Designing a nanobody against a HigA family antidote protein

A glutamate projects from a helix of our target, offering its charged tip for hydrogen bonds and its carbon stem for packing. The target is a HigA family addiction module antidote protein from the Terrabacteria group, and the binder is a nanobody of 124 residues. All structures and binding effects described here are inferred by computation, not observed in experiments.

Target sequence: MATSVPIRPGIAVPPGETLAEELEARGLTQRALALRIGKSSRVVNAICRGERAINADTALALESALDGLSAEFWLRLQSDYDLTVARLRARTGKAVS

Starting nanobody: QVQLVESGGGLVQAGGSLRLSCAASGRTSSIYRMGWFRQAPGKEREFVAAISRLGRYTYYADSVKGRFTISRDNAKNTVYLQMNSLKPEDTAVYYCAARDRVSAGLGPEEYDYWGQGTQVTVSS

A model of the two together, with the target as the first chain:
Amino acid sequence: MATSVPIRPGIAVPPGETLAEELEARGLTQRALALRIGKSSRVVNAICRGERAINADTALALESALDGLSAEFWLRLQSDYDLTVARLRARTGKAVS
Amino acid sequence: QVQLVESGGGLVQAGGSLRLSCAASGRTSSIYRMGWFRQAPGKEREFVAAISRLGRYTYYADSVKGRFTISRDNAKNTVYLQMNSLKPEDTAVYYCAARDRVSAGLGPEEYDYWGQGTQVTVSS
């Protein structure tokens, strides 16, 4: 099914973009993060690209690897993203009908 | 706590270019995301473009992709909107906006601070 054109921006910013900027600010590569959290570089890349969600295990690993950012921070950000996407779908569906 | 001042608006022929600037002052270290919106008479304010804190990520409305480029100079706390290949339908008041918290949404309800607006008029 083709997606309808939204009335407002149909863009939701995934938490992985926040992660990618955080890595840049800290001078860490995705590979270095992957090693620190015990995940493959492919998994870290998928998260940064918004293709994979940050689950509780990942959030705890990020808390351990990235000082100052708690597991709760990552999970709240993921929840905000999920809700934003759901709201955009609801508005787009209404606008089409 | 944050003030935004737009500049660079004006009258331009279709096919022409303009560059808008948005200078931020005040407690600018708290700004997380900045963006541009526009509003034509009788229409709702619509999203144009946004840029992340370090400038790594940019977002555009479909109507402006390929023609408009958002950028930032963090040393000057200034965000720019380069508008190329302008069309009469781009005519609007352009508003700069800033968000001081992380969020996933890009709609106008996600922004805490707004500038006064700068008029862009594109003639045929």
């Amino acid at each position: 099914m083709a997606t309808s054109v939204p009335i407002r921006p149909g863009i939701a910013v995934p938490p992985g973009e926040t992660l990618a900027e955080e890595l840049e600010a800290r001078g860490l590569t995705q590979r270095a993060l992957a090693l620190r959290i015990g995940k493959s570089s492919r998994v870290v890349n998928a998260i940064c690209r918004g293709e994979r969600a940050i689950n509780a295990d990942t959030a705890l690993a990020l808390e351990s690897a990235l000082d100052g950012l708690s597991a709760e921070f990552w999970l709240r950000l993921q929840s905000d993203y999920d809700l934003t996407v759901a709201r955009l779908r609801a508005r787009t569906g209404k606008a089409v009908s | 706590q944050v003030q935004l001042v737009e500049s660079g608006g004006g009258l331009v022929q279709a096919g022409g270019s303009l560059r808008l600037s948005c200078a931020a002052s005040g407690r600018t270290s708290s700004i997380y995301r900045m963006g541009w919106f526009r509003q034509a008479p009788g229409k709702e304010r619509e999203f144009v473009a946004a840029i992340s804190r370090l400038g790594r990520y940019t977002y555009y409305a479909d109507s402006v992709k390929g023609r408009f480029t958002i950028s930032r100079d963090n040393a000057k706390n200034t965000v720019y909107l380069q508008m190329n290949s302008l069309k009469p339908e781009d005519t609007a008041v352009y508003y700069c906006a800033a968000r001081d918290r992380v969020s996933a949404g890009l709609g106008p309800e996600e922004y805490d601070y707004w500038g006064q607006g700068t008029q862009v008029t594109v003639s045929s």

Numbering runs sequentially along each chain, without an antibody scheme. The glutamate is target E21, and the nanobody's CDR2 loop starts out against it and its neighbors E17, A20, E24 and A25. CDR3 meets a target loop running from R8 to V13 and a helix bearing L77, D80, Y81 and T84. Each mutant carries replacements chosen by a script and is compared with its parent, the current lead, meaning the best design so far.

1. Problem: What does D112->S do in CDR3? Solution: Predicted affinity increases, and the mutant becomes the current lead. Neither aspartate nor serine holds a lasting contact with the target. Elsewhere, the backbone of binder R53 gains a hydrogen bond to target E21, while binder Y59 stops packing against target E17. These changes do not clearly explain the gain.

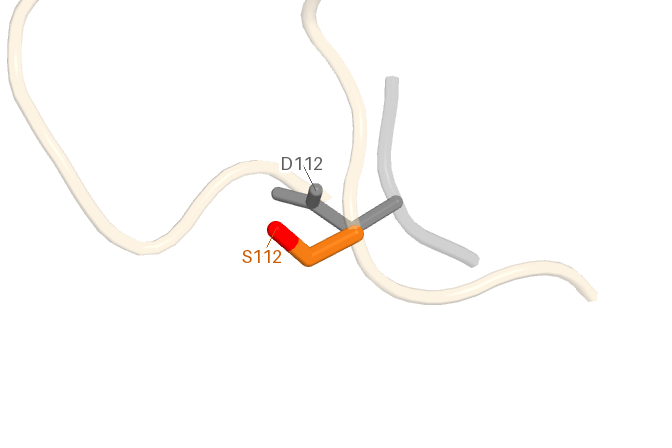
D112->S, with the old side chain gray and the new one orange; target residues, blue in these close-ups, are too distant to appear here. In every panel, a dashed line is a polar contact in that particular model; some don't hold up in repeat predictions, and the text doesn't count them.

2. Problem: How does R53->Y fare in CDR2? Solution: It underperforms in silico and is dropped. Arginine forms a salt bridge with target E22 and a backbone hydrogen bond to E21, whereas tyrosine only grazes E21. Losing these polar links to an acidic helix probably accounts for the decline.

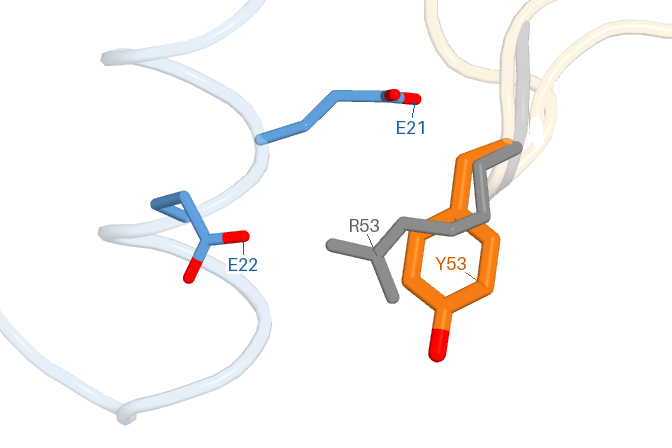
R53->Y beside target E21 and E22.

3. Problem: What follows from R33->Y + L54->A, spanning CDR1 and CDR2? Solution: Predicted affinity is far lower. Binder position 33 trades a faint touch on target V13 for a hydrogen bond to E17. Alanine keeps the backbone bond to target E21 and still meets E24, but lacks leucine's packing against E21 and A25. Binder G55 also loses its bond to target E21. Thinner coverage of the helix may be responsible, though neither replacement is tested alone.

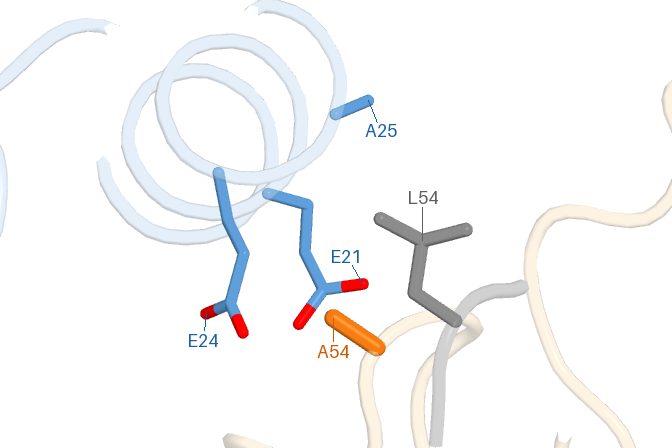
L54->A with target E21, E24 and A25.

4. Problem: What happens with G55->R in CDR2? Solution: The replacement is predicted to diminish binding. Glycine's backbone hydrogen-bonds to target E21, which arginine merely brushes. Glycine can adopt backbone angles that other residues find costly, and this turn may depend on them.

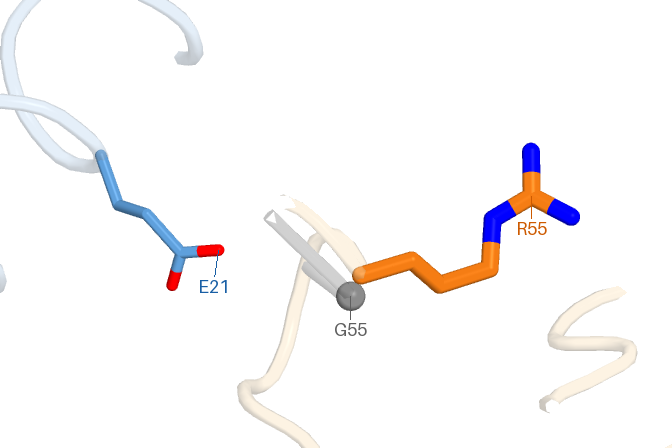
G55->R next to target E21.

5. Problem: How does Y32->Q + S52->Q compare with the current lead? Solution: Its predicted affinity is lower. Binder position 32, in CDR1, gives up its hydrogen bond to target T18, and Q52 rests against target E21 where serine forms a hydrogen bond. The backbones of binder R53 and L54 also release that glutamate. Disturbed hydrogen bonding is a plausible cause, with each replacement's share unknown.

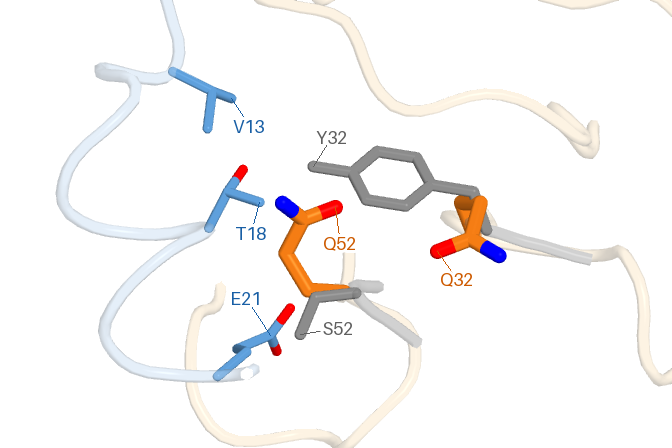
Y32->Q + S52->Q with target V13, T18 and E21.

6. Problem: What is the effect of Y57->N in CDR2? Solution: Predicted affinity decreases sharply. The tyrosine lies across target E17, A20 and E21, while the smaller asparagine scarcely reaches E17. Backbone bonds from binder G55 to target E21 and from binder A104 to target D80 also disappear. A broad ring seems to suit this helix face.

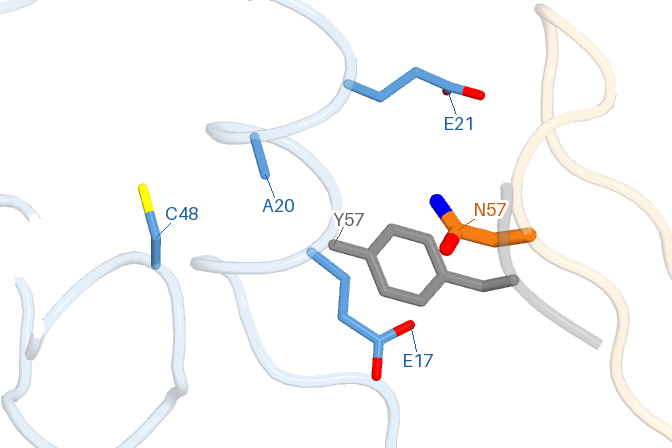
Y57->N among target E17, A20, E21 and C48.

7. Problem: Where does A104->T + G105->N in CDR3 take the design? Solution: The mutant underperforms in silico. Binder A104 hydrogen-bonds through its backbone to target V13 and D80 and nestles against D80 and Y81, while binder G105 lightly touches target D80 and T84. After the change, the nanobody shifts and the new residues only skim target R76. This pair may be too bulky for the original fit.

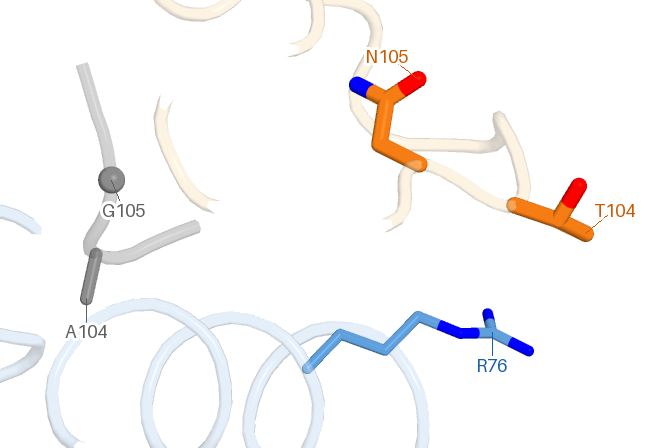
A104->T + G105->N near target R76, with the old binder overlaid on the new pose.

8. Problem: What comes of pairing G55->K + L106->F? Solution: The pair is predicted to diminish binding greatly. Lysine loses glycine's backbone bond to target E21. In CDR3, leucine sits against the hydrophobic target residues P9, I11 and V13, but phenylalanine makes only glancing contact with P9 as the binder moves. Either disturbed loop could contribute.

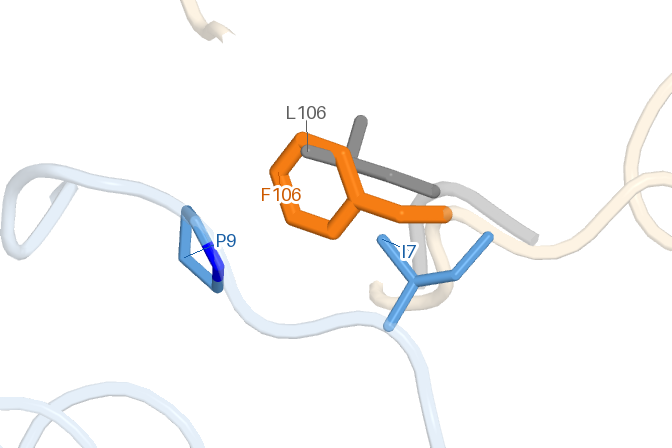
L106->F with target I7 and P9, the old binder overlaid on the new pose.

9. Problem: How does the design respond to G105->L + L106->Y? Solution: Predicted affinity is essentially unchanged, so the current lead stays. The binder repositions, leaving L105 just touching target R76 and binder Y106 without a stable partner. Meanwhile, binder Y32 takes over from V102 against target F73 and L77, and binder R33 meets target V13. This new packing may offset the loss of the original leucine's contacts.

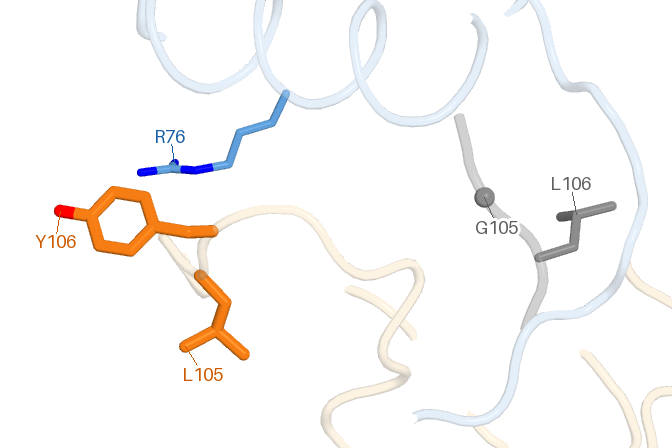
G105->L + L106->Y near target R76, with the old binder overlaid on the new pose.

10. Problem: What do the adjacent replacements L54->F + G55->K do? Solution: Predicted affinity decreases steeply. Phenylalanine preserves leucine's contacts with target E21 and E24 but misses A25, and lysine again forfeits the backbone bond to E21. The binder shifts, taking its V102 off target F73 and L77. Removing glycine is a reasonable suspect given G55->R, although phenylalanine may contribute.

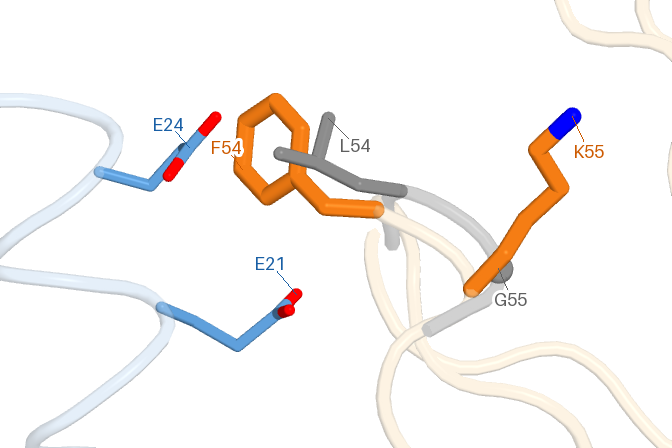
L54->F + G55->K with target E21 and E24, the old binder overlaid on the new pose.

11. Problem: How does R56->F + Y59->K perform in CDR2? Solution: It underperforms by a wide margin in silico. In the current lead, binder R56 contacts target A20 and E21 and forms a salt bridge with E24, while binder Y59 covers target I11 and V13 and hydrogen-bonds to E17. The mutant cannot be placed reliably on the target, so its contacts are unknown.

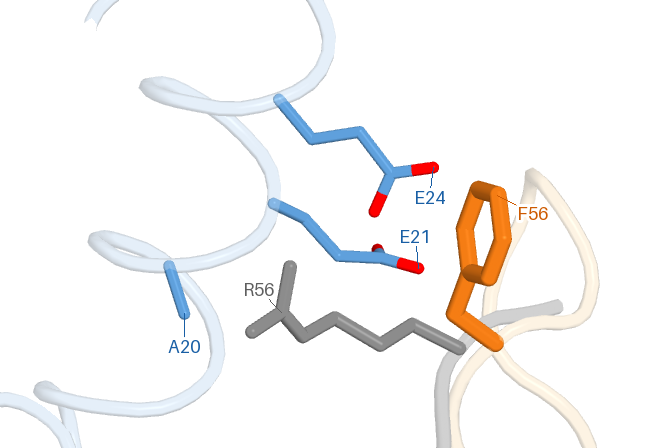
R56->F overlaid on the earlier design's pose, with target A20, E21 and E24.

12. Problem: What does Y57->K bring? Solution: Predicted affinity is much lower. Lysine retains packing against target E17 but leaves A20 and E21, and a new salt bridge from binder R33 to target E17 does not rescue the mutant. As with asparagine, the missing ring is the likely cost, even when its substitute complements the helix's charge.

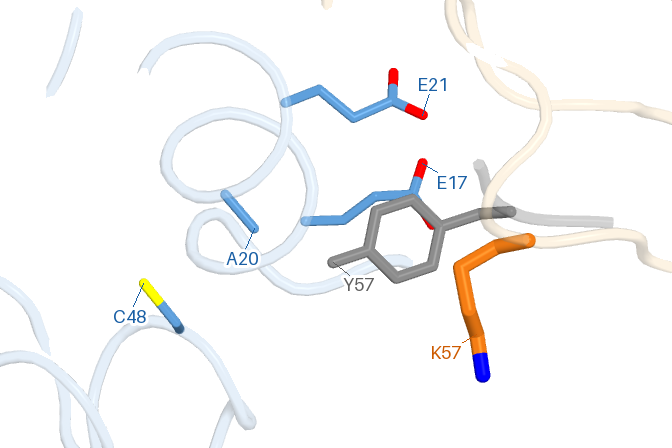
Y57->K among target E17, A20, E21 and C48.

13. Problem: What results from L54->R + V102->P, spanning CDR2 and CDR3? Solution: The pair is predicted to boost binding greatly and joins D112->S in the current lead. Arginine keeps leucine's contacts with target E21, E24 and A25 and adds a salt bridge to E24, although binder R53 and R56 lose their own salt bridges. Proline keeps valine's packing against target F73 and L77 and also reaches T18. Arginine's charged tip on a long stem may suit the acidic helix, and proline may stiffen CDR3, but the credit cannot be divided.

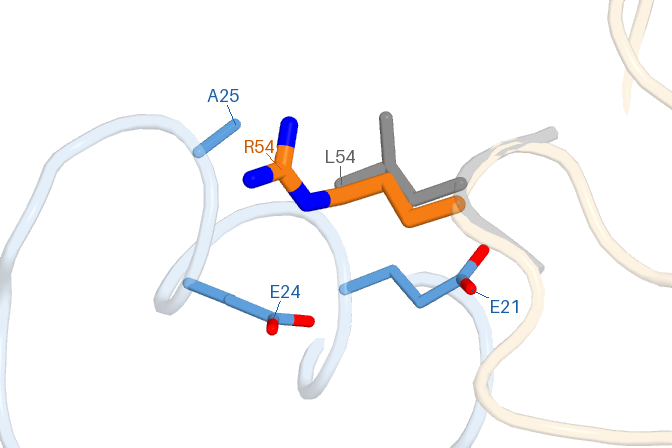
L54->R with target E21, E24 and A25.

14. Problem: How does G55->H affect the current lead? Solution: Predicted affinity decreases markedly. Histidine makes only slight contact with target E21 in place of glycine's backbone bond. The nanobody moves, and its R56 loses a backbone bond to the same glutamate. This again suggests that the turn needs glycine.

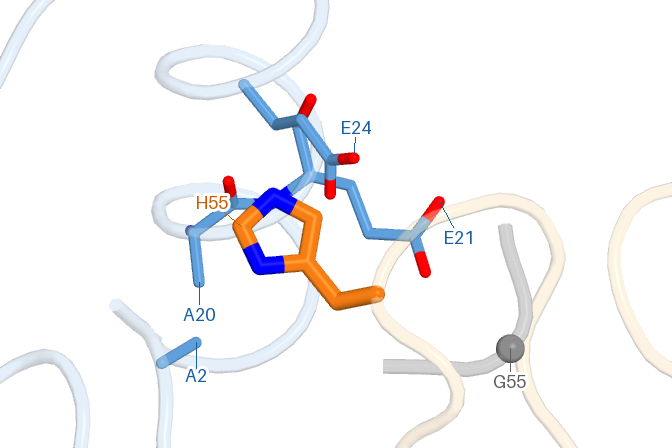
G55->H with target A2, A20, E21 and E24, the old binder overlaid on the new pose.

15. Problem: What happens with Y59->L? Solution: The mutant heavily underperforms in silico, and no trustworthy bound arrangement emerges. Tyrosine combines packing against target I11 and V13 with a hydrogen bond to E17. Leucine has neither ring nor hydroxyl, so it may be poorly matched to this border between greasy and charged surface.

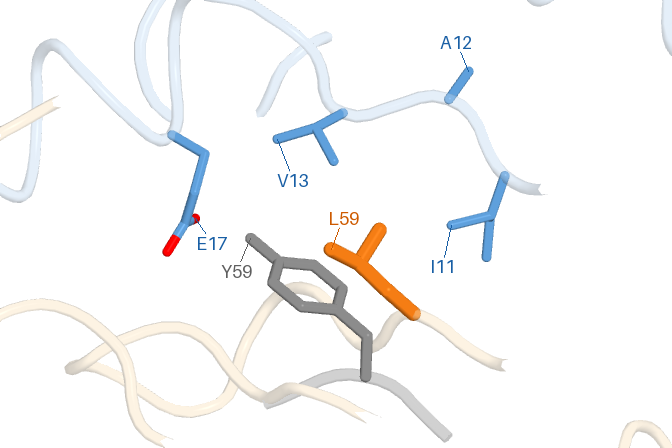
Y59->L with target I11, A12, V13 and E17.

16. Problem: How does R54->E + A104->F fare? Solution: Its predicted affinity is far lower. The modelled complex is too uncertain to read contacts from. Glutamate could be repelled by target E24, arginine's salt bridge partner, and phenylalanine could crowd alanine's niche beside target D80, Y81 and T84. Neither idea is tested separately.

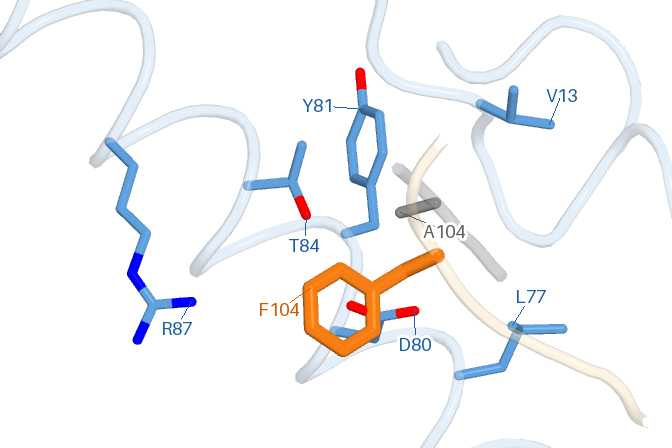
A104->F overlaid on the earlier design's pose, with target V13, L77, D80, Y81, T84 and R87.

17. Problem: What does A104->P do? Solution: It is predicted to diminish binding severely. Proline preserves the backbone bond with target V13 and the packing against D80, Y81 and T84, but loses the backbone bond to D80, probably because it has no amide hydrogen to donate. The binder also shifts, and its R54 cedes the salt bridge with target E24 to binder R56.

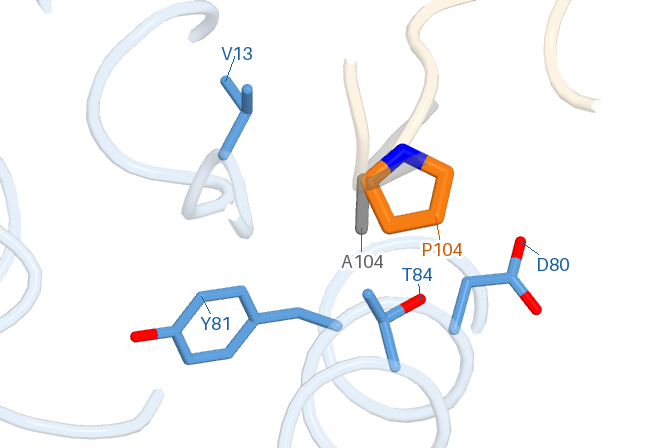
A104->P with target V13, D80, Y81 and T84.

18. Problem: What is the outcome of R53->Y + L106->I? Solution: Predicted affinity is much lower. Binder position 53 exchanges its backbone bond to target E21 for a hydrogen bond to E22. Isoleucine holds target I11 but loses leucine's contact with P9 and V13, and binder framework residues E46 and F47 leave the same target loop. Both replacements may contribute.

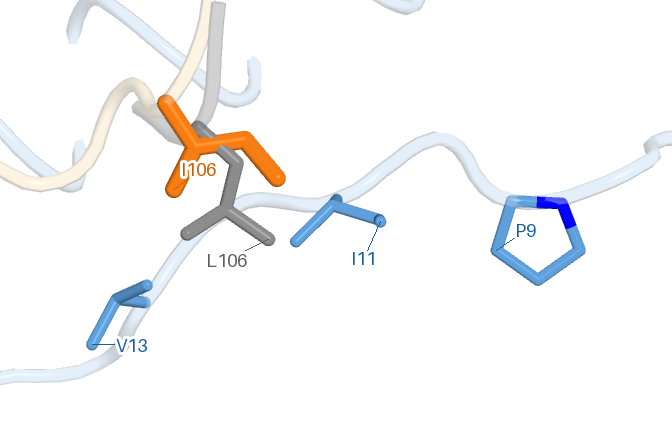
L106->I with target P9, I11 and V13.

19. Problem: How does L106->I behave alone? Solution: It strongly underperforms in silico. Isoleucine packs against target P9 and I11 but misses V13, and binder R54 loses its hold on target E24. Since leucine and isoleucine are isomers, shape appears to matter in this pose. The neutral G105->L + L106->Y mutant also gives up this leucine, but settles differently and gains other packing.

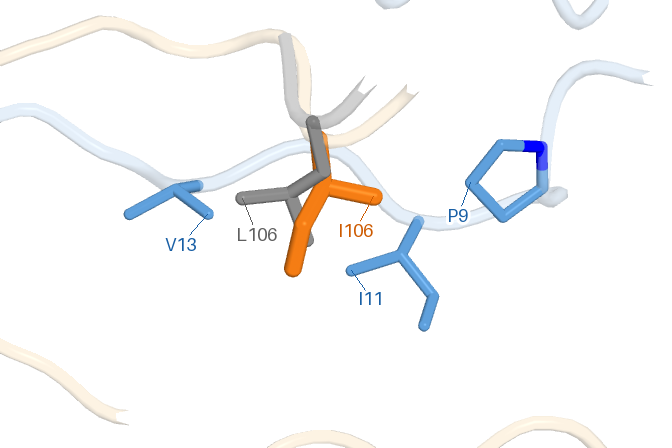
L106->I beside target P9, I11 and V13.

The best design overall is mutant 13, carrying L54->R + V102->P + D112->S. Its predicted affinity is far higher than that of the starting nanobody, and its interface is modelled with confidence.

Final nanobody: QVQLVESGGGLVQAGGSLRLSCAASGRTSSIYRMGWFRQAPGKEREFVAAISRRGRYTYYADSVKGRFTISRDNAKNTVYLQMNSLKPEDTAVYYCAARDRPSAGLGPEEYSYWGQGTQVTVSS

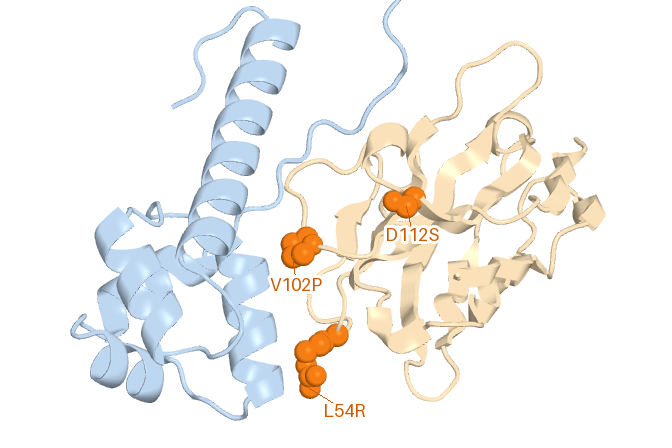
The whole final complex, with the target pale blue, the binder pale orange and side chains that differ from the start as orange spheres.

Against this target, the predictions favor a CDR2 turn that cradles target E21 with hydrogen bonds from binder S52 and the backbone of R53 through R56. They prefer arginine at binder position 53, glycine at 55, a tyrosine at 57 to cover the helix, and another at 59 to link target I11 and V13 with E17. Arginine at binder position 54, facing target E24, is favored together with proline at binder position 102, facing target T18, F73 and L77.

Elsewhere in CDR3, the predictions favor a small residue with a free backbone amide at 104, as alanine provides, and leucine at 106 against target P9, I11 and V13. Serine is preferred to aspartate at binder position 112, for unclear reasons. The changes they advise avoiding are large side chains at 55, loss of the rings at 57 or 59, proline and probably extra bulk at 104, and isoleucine at 106. Although the target helix is acidic, added positive charge is disfavored in these models wherever it costs that position its backbone bond or its close packing.